The site on this target, an HTH psq-type domain-containing protein from Flavobacteriaceae, mixes lysines and arginines with aromatic and aliphatic side chains on a largely helical surface. A binder must complement the positive charges while covering the nonpolar patches between them. Here the binder is an antibody Fv. All structures and binding changes come from a computational model, and none is measured.

Target sequence: MNTGKKSYQKVTLETKLFVVDQILNGQVSTNFASKKYDVPRTTISYWIRKYSTLVQQNTGMSKNDEIKV

Starting Fv: VH: QVQLVQSGAEVKKPGASVKVSCKASGYTFTSYDYHWVRQAPGQGLEWMGTIDPKINIKNYAQKFQGRVSMTRDTSTSTVYMELSSLRYEDTAVYYCARTADVDDDDDNVEVDDALEYWGQGTLVTVSS VL: QSVLTQPASVSGSPGQSITISCTGTSSDIGDDDVVSWYQQHPGKAPKLMIYEVSKRASGVSSRFSGSKSGNTASLTISGLQAEDEADYYCFSWILNLGYVFGGGTKLTVL

Structure prediction before any mutation:
């Protein structure tokens, strides 16, 4: 079986925000995101708790706006 | 050993502000999230907000939005909570709390955000 | 009023078991394993008892157990002892509100 996806690669902040946005908009479930990004479901839930407010604050902004850390 | 040591009790008048500090020791300060929780006399616990000191992201309970500011100083391993426009009902014990042990690499580790370690509490009394 | 509903009080006799409930709305607890329980004795800071619904914190007696069904999390204390008399709070995350404590439950051991 090909396991070319690296389960321990660091996920960028931009990807975390994208995933949270997709979940909040009902596009994907936490379980699906967990499998797609090879991280525990609880980690996905943590991203939602940590970044939901930030993501929601940016939904009225340009799609090209970046969130600085 | 993990310790969270808070600043001392404060007495304030209505309309003033208070800033409570919480100094962490015994571990890597930026590896964890910090929450502020208050408890009015005879009442239950009330979550006020959280801060991630590594990336300086904060989330405040809606009730306190506009009156609360959570900050940190990484050089002193300290988080702060400032509450402005104080009212009599803000009289409470204010706690800081740290999340349970987690790895800095949050992509590959189950994150437990339960409040494992608590400061001793800071009594803030709002009185004329 | 908290959106996480706990009974105001429960009581039991030494040696019995009791359960404290924590109920959210249909989406508040159901999809997430983020429920923790805290014990608070008078004048003391809260103490973490249960995290991730059912995992015991370090040093917590196996008499304490947690579970979840639908939108209700439960803390069960078996073999009640006098020192279990305290206030108990559930804690969870609610979409669009953030973290929330339940209203608290006073446990009396008779």
């Amino acid at each position: 079986m090909n396991t070319g996806k690296k389960s321990y690669q660091k996920v960028t902040l931009e990807t975390k925000l994208f995933v949270v946005d997709q979940i909040l908009n009902g596009q994907v479930s936490t379980n699906f995101a967990s499998k797609k990004y090879d991280v525990p479901r609880t980690t996905i839930s943590y991203w939602i708790r940590k970044y939901s407010t930030l993501v929601q604050q940016n939904t009225g902004m340009s799609k090209n706006d970046e969130i600085k850390v | 050993q993990v310790q969270l040591v808070q600043s001392g009790a404060e007495v304030k008048k209505p309309g003033a502000s208070v800033k409570v500090s919480c100094k962490a020791s015994g571990y890597t300060f930026t590896s964890y999230d910090y929450h502020w929780v208050r408890q009015a006399p005879g009442q239950g616990l009330e979550w006020m907000g959280t801060i991630d000191p590594k990336i300086n992201i904060k989330n405040y309970a809606q009730k306190f939005q506009g009156r609360v500011s959570m900050t940190r100083d990484t050089s002193t391993s300290t988080v702060y909570m400032e509450l402005s426009s104080l009212r009599y009902e803000d009289t409470a014990v204010y706690y800081c709390a740290r999340t349970a042990d987690v790895d800095d690499d949050d992509d590959n580790v189950e994150v437990d955000d339960a409040l494992e370690y608590w400061g001793q509490g800071t009594l803030v009394t709002v009185s004329s | 009023q908290s959106v996480l509903t706990q009974p105001a009080s429960v009581s039991g006799s030494p040696g019995q078991s009791i359960t404290i409930s924590c109920t959210g709305t249909s989406s508040d607890i159901g999809d997430d394993d983020v429920v923790s329980w805290y014990q608070q004795h008078p004048g003391k800071a809260p103490k973490l008892m249960i995290y991730e619904v059912s995992k015991r914190a370090s040093g917590v007696s196996s008499r304490f157990s947690g579970s979840k069904s639908g939108n209700t999390a439960s803390l069960t204390i078996s073999g009640l002892q006098a020192e279990d008399e305290a206030d108990y709070y559930c804690f969870s995350w609610i979409l669009n509100l953030g973290y929330v404590f339940g209203g608290g439950t006073k446990l009396t051991v008779l």

Numbering is sequential along each chain. Binder residues are marked VH or VL, and unmarked residues belong to the target. At the start, acidic VH residues pair with K16, R49 and K50, while VL V34, VL W93 and VL Y99 lie against R49.

Applied to the starting design, VH I57Y + VH V102T is predicted to favor binding. In CDR-H2, VH I57 rests only on Y51, whereas the tyrosine spans K50, Y51 and L54 and hydrogen-bonds to the K50 backbone. VH 102 has no steady contact in either form. The pose shifts: VL W93 gains a hydrogen bond to the R49 backbone, and CDR-L1 loses its bonds to R41 and S45. The tyrosine's reach may help, but its contribution is not isolated. This mutant becomes the running best.

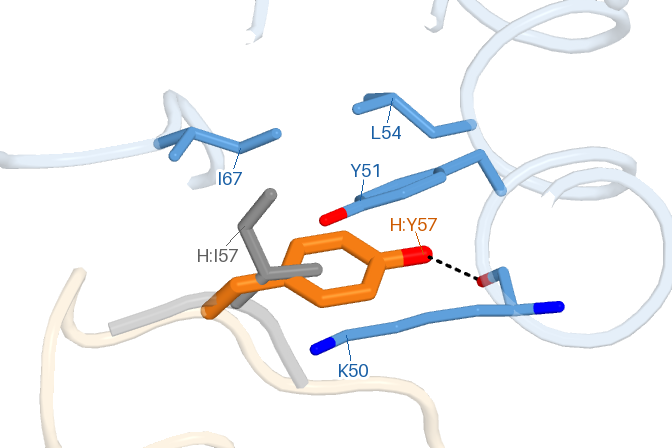
VH I57Y near K50, Y51, L54 and I67, with the old binder overlaid on the new pose, the old side chain gray, the new one orange and target residues blue. Throughout, dashed lines are the polar contacts of just the one model drawn; only those that persist from model to model count as bonds in the text.

Per the model, VH D33Y + VL D32N probably lowers affinity sharply. No reliable pose emerges. In the running best, VH D33 of CDR-H1 hydrogen-bonds to Y46 and pairs with K50, while VL D32 only grazes R49. An aromatic ring may be too large for the aspartate's place, although the VL change could also contribute. Both are dropped.

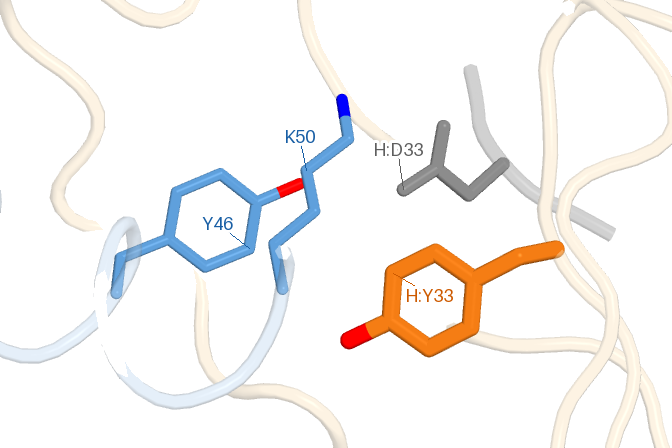
VH D33Y with Y46 and K50.

Given VH I55E + VH A100G + VL I94Y, the binder is expected to bind the target better. VH I55 only brushes L13 and Y51. Glutamate packs on L13, forms a salt bridge with K50 and hydrogen-bonds to Y51, plausibly suiting this polar spot better. The other changed positions make no steady contact, though they could influence loop shape. As the pose moves, VH N59 bonds to T53 and VH V111 leaves Y46. All three changes are carried forward.

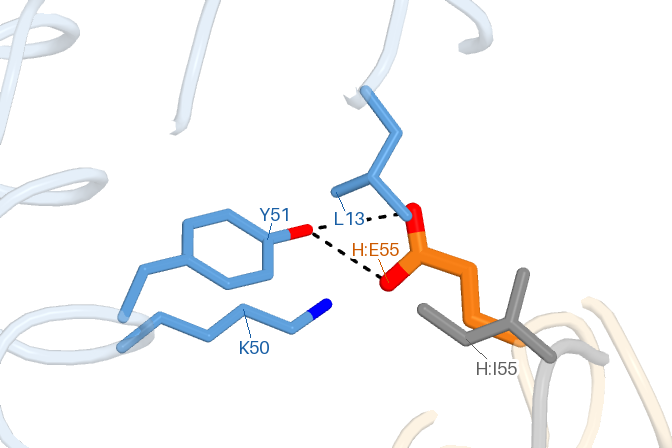
VH I55E with L13, K50 and Y51, the old binder overlaid on the new pose.

VH D106S + VL N96D is predicted to be a worse binder. VH 106 has no steady contact before or after, and VL 96 loses only a faint touch on Q56 and K63. Elsewhere, VH N59 loses its bond to T53, VH Y32 leaves G4 and VH V111 leaves T42. The changed residues' own contacts do not explain the decline, and the mutant is set aside.

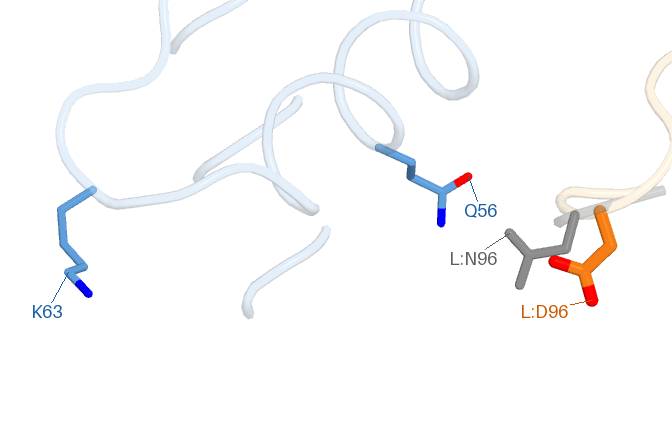
VL N96D with Q56 and K63.

Against the target, VH E110M + VL W93Q is predicted to perform far worse than the running best. The model cannot place this mutant with confidence. VH E110 in CDR-H3 had paired with K16, hydrogen-bonded to T43 and W47, and packed on Y8 and Y46. VL W93 in CDR-L3 had covered I48 and R49. Methionine lacks the charge and glutamine the broad ring, so either loss could be responsible. Neither change is kept.

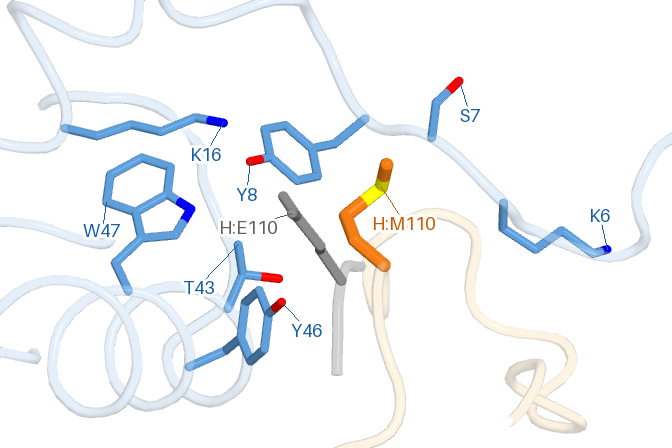
VH E110M with K6, S7, Y8, K16, T43, Y46 and W47.

When the binder is modified through VH V111L + VH D113E, its predicted affinity falls. Glutamate keeps the aspartate's salt bridge with R49 and packing on Y46, but leucine loses the valine's contact with T42. The pose shifts, and VH N108 lets go of P40 and T43. The longer side chains may displace CDR-H3, and the running best stands.

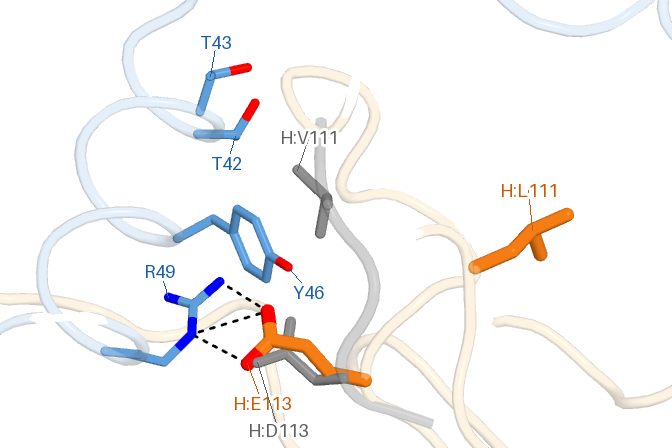
VH V111L and VH D113E with T42, T43, Y46 and R49.

Applied to the running best, VH D103N + VH D107P favors binding in the model. Proline packs on Y8, where VH D107 made only glancing contact, and VH 103 gives up a marginal touch on N2. In the shifted pose, VH D104 pairs with K16, VH T102 meets Y46 and VH N59 bonds to the K50 backbone. VH D33 loses its salt bridge with K50, and VH E55 leaves L13. Proline may stiffen CDR-H3 in a useful shape, though the two changes are not separated. Both are carried forward.

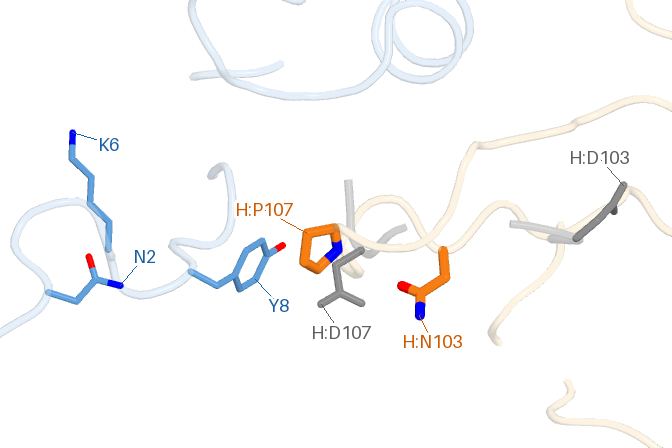
VH D103N and VH D107P with N2, K6 and Y8.

According to the model, VH D105E + VH V111I probably leaves affinity unaltered. VH D105 pairs with K16 and makes a backbone hydrogen bond to Y8. Glutamate instead pairs with K10 and packs on Y8. Isoleucine covers T43 and Y46 as valine does. One lysine partner appears to substitute for another, and the running best is retained.

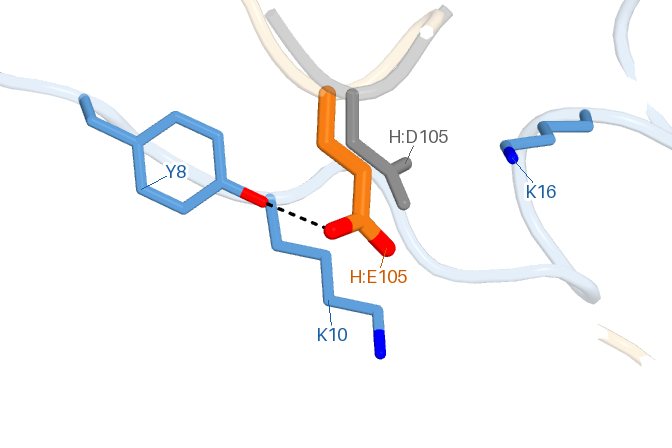
VH D105E with Y8, K10 and K16.

With VH E55F + VH D113A, the binder is expected to bind the target worse. Phenylalanine only skims Y51, giving up the glutamate's hydrogen bond there and its salt bridge with K50. Alanine stays on Y46 but cannot pair with R49. VL D33 also loses R41, while VH D33 regains K50. The loss of charge pairing is a plausible cause, and both changes are discarded.

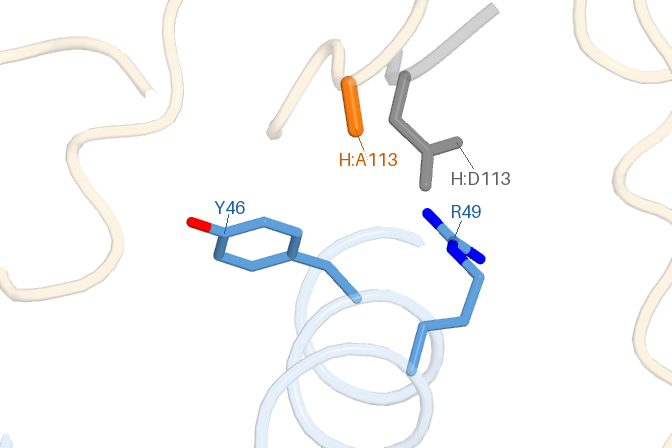
VH D113A with Y46 and R49.

VH D105S + VH V109P + VL D31F is modelled as a weaker binder. Serine keeps none of the aspartate's contacts with Y8, K10 and K16. The proline and phenylalanine, replacing residues with little or no contact, merely graze Y46 and I48, respectively. The pose shifts, separating VH D33 and VH T102 from Y46. Since the mutant with glutamate at VH 105 holds level, the missing charge is a reasonable suspect. The changes are not adopted.

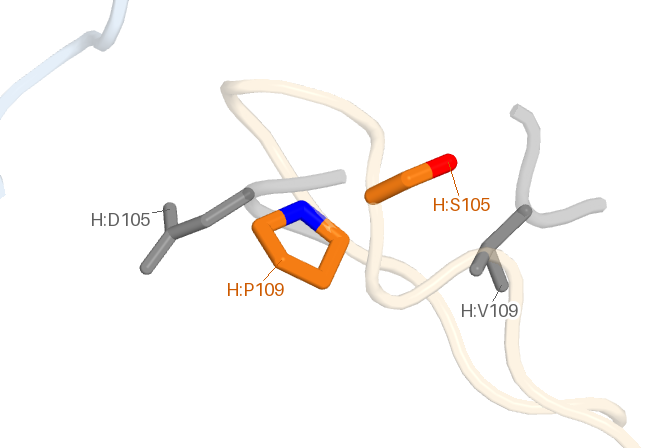
VH D105S and VH V109P, the old binder overlaid on the new pose, with no target residue near enough to draw.

VH D33T + VL D31R + VL E52R is predicted to perform on par with the running best. Threonine preserves the hydrogen bond to Y46, suggesting that a small polar residue suffices at VH 33 in this pose. VL 31 remains without steady contact and VL 52 remains at the fringe of T42, which may explain why both charge reversals are tolerated. The running best is unchanged.

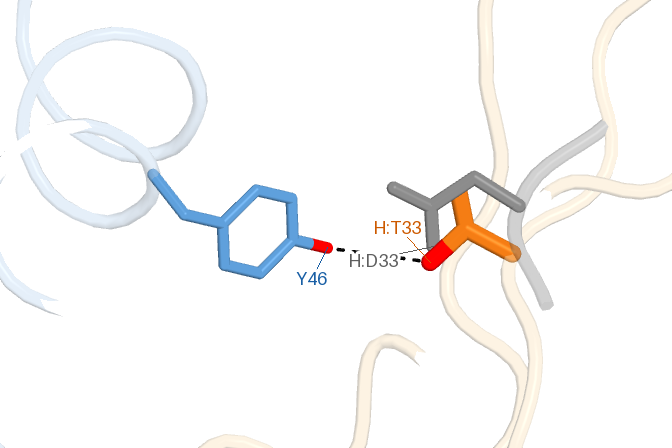
VH D33T with Y46.

Once VH N59D + VH V111W is introduced, modelled affinity falls steeply. VH 59 trades its hydrogen bond to the K50 backbone for one to T53. Tryptophan packs on T42 and Y46, where valine covered T43 and Y46. The pose shifts, pulling VH D104 off K16 and Y46, and VH T102 off Y46. The bulky ring may pry CDR-H3 away, though VH N59D may share the cost. Both are dropped.

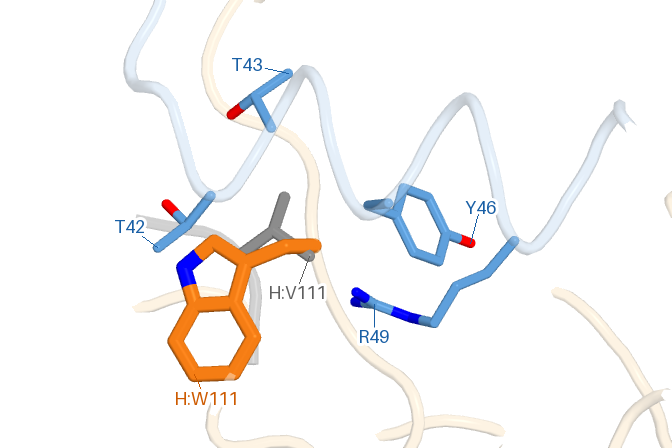
VH V111W with T42, T43, Y46 and R49.

Applied to the running best, VH A114S + VL N96G is computed to be binding-neutral. VH 114 has no steady target contact in either form, and glycine removes only a slight touch on Q56. Both positions appear peripheral, and neither change is carried forward.

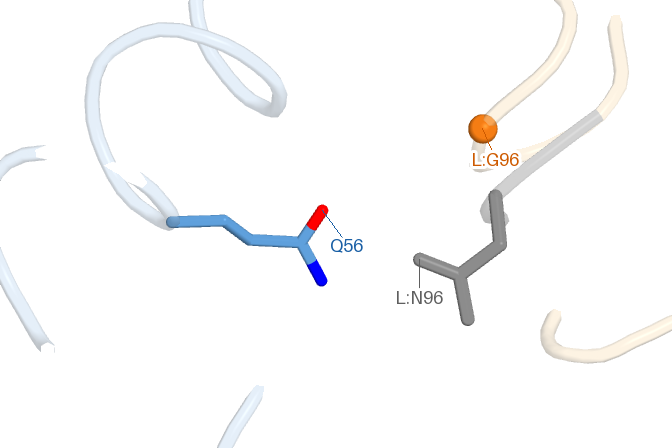
VL N96G with Q56.

Per the model, VH Y57G + VL E52Y probably does not alter affinity. Glycine loses the tyrosine's packing on K50, Y51 and L54 and its hydrogen bond to the K50 backbone, while VL Y52 only brushes T42 and R49. The pose shifts, and the contacts do not explain why so large a loss is tolerated. VH Y57 stays in the running best but does not appear essential.

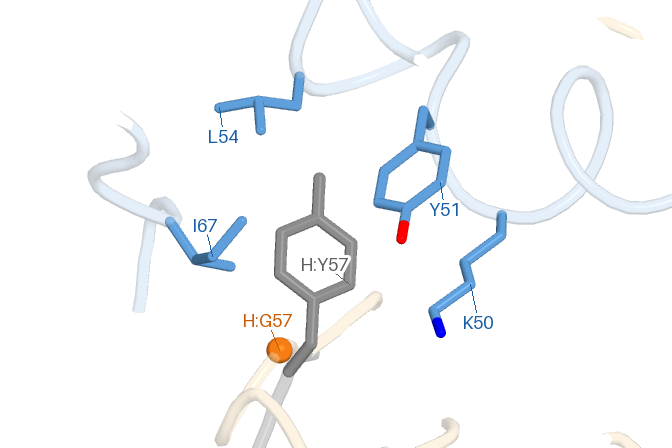
VH Y57G with K50, Y51, L54 and I67.

If the binder carries VH E55V + VH N59D, it is predicted to bind worse. Valine packs on L13 but forfeits the polar contacts with K50 and Y51. Aspartate, whose side chain cannot donate a hydrogen bond as asparagine's can, loses the bond to the K50 backbone. VH D33 regains K50 in the shifted pose without rescuing the mutant. Each position has figured in an earlier decline, always alongside another change, so the cost cannot be divided. Neither change is kept.

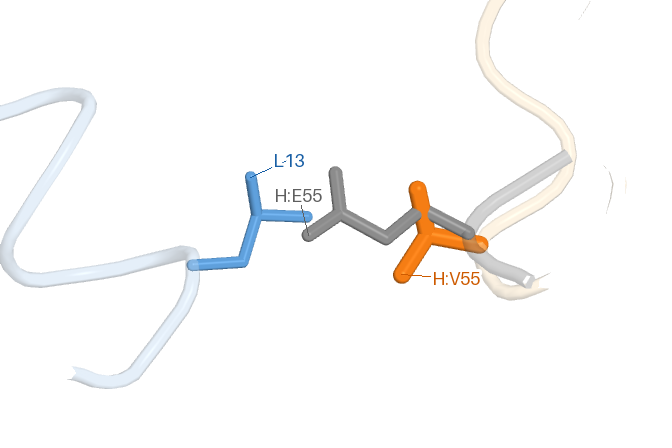
VH E55V with L13, the old binder overlaid on the new pose.

The best design overall carries VH I55E + VH I57Y + VH A100G + VH V102T + VH D103N + VH D107P + VL I94Y. It is predicted to bind far better than the start, with moderate confidence in its interface.

Final Fv: VH: QVQLVQSGAEVKKPGASVKVSCKASGYTFTSYDYHWVRQAPGQGLEWMGTIDPKENYKNYAQKFQGRVSMTRDTSTSTVYMELSSLRYEDTAVYYCARTGDTNDDDPNVEVDDALEYWGQGTLVTVSS VL: QSVLTQPASVSGSPGQSITISCTGTSSDIGDDDVVSWYQQHPGKAPKLMIYEVSKRASGVSSRFSGSKSGNTASLTISGLQAEDEADYYCFSWYLNLGYVFGGGTKLTVL

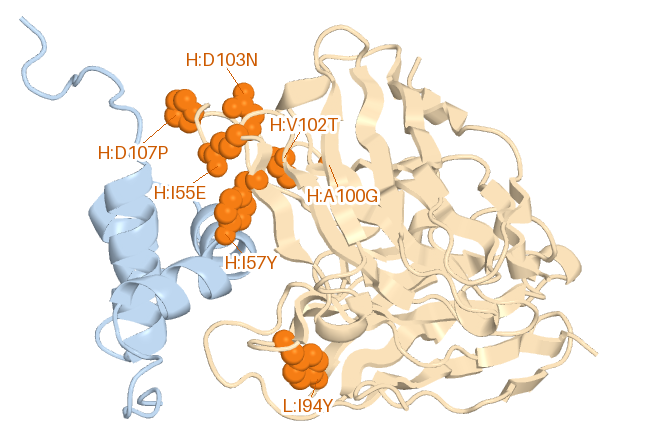
The final complex, with the target pale blue, the binder pale orange and side chains that differ from the start shown as orange spheres.

The predictions favor carboxylates placed against the target's basic residues: VH D52 and VH E55 at K50, VH D104 and VH D105 at K16, VH D113 at R49 and VL D33 at R41. Around Y46 they favor compact side chains, with aspartate or threonine at VH 33, threonine at VH 102 and valine or isoleucine at VH 111. VH P107 lies on Y8, VH N59 bonds to the K50 backbone, and VL W93, VL V34 and VL Y99 cover the I48 and R49 patch. VH 57, VH 114 and VL 52 appear more tolerant.

Because every mutant combines changes, the cautions are inferences. The predictions disfavor nonpolar residues at VH 55, loss of the acid at VH 105 or VH 113, aspartate at VH 59, aromatic bulk at VH 33 or VH 111, and replacing VH E110 and VL W93 together.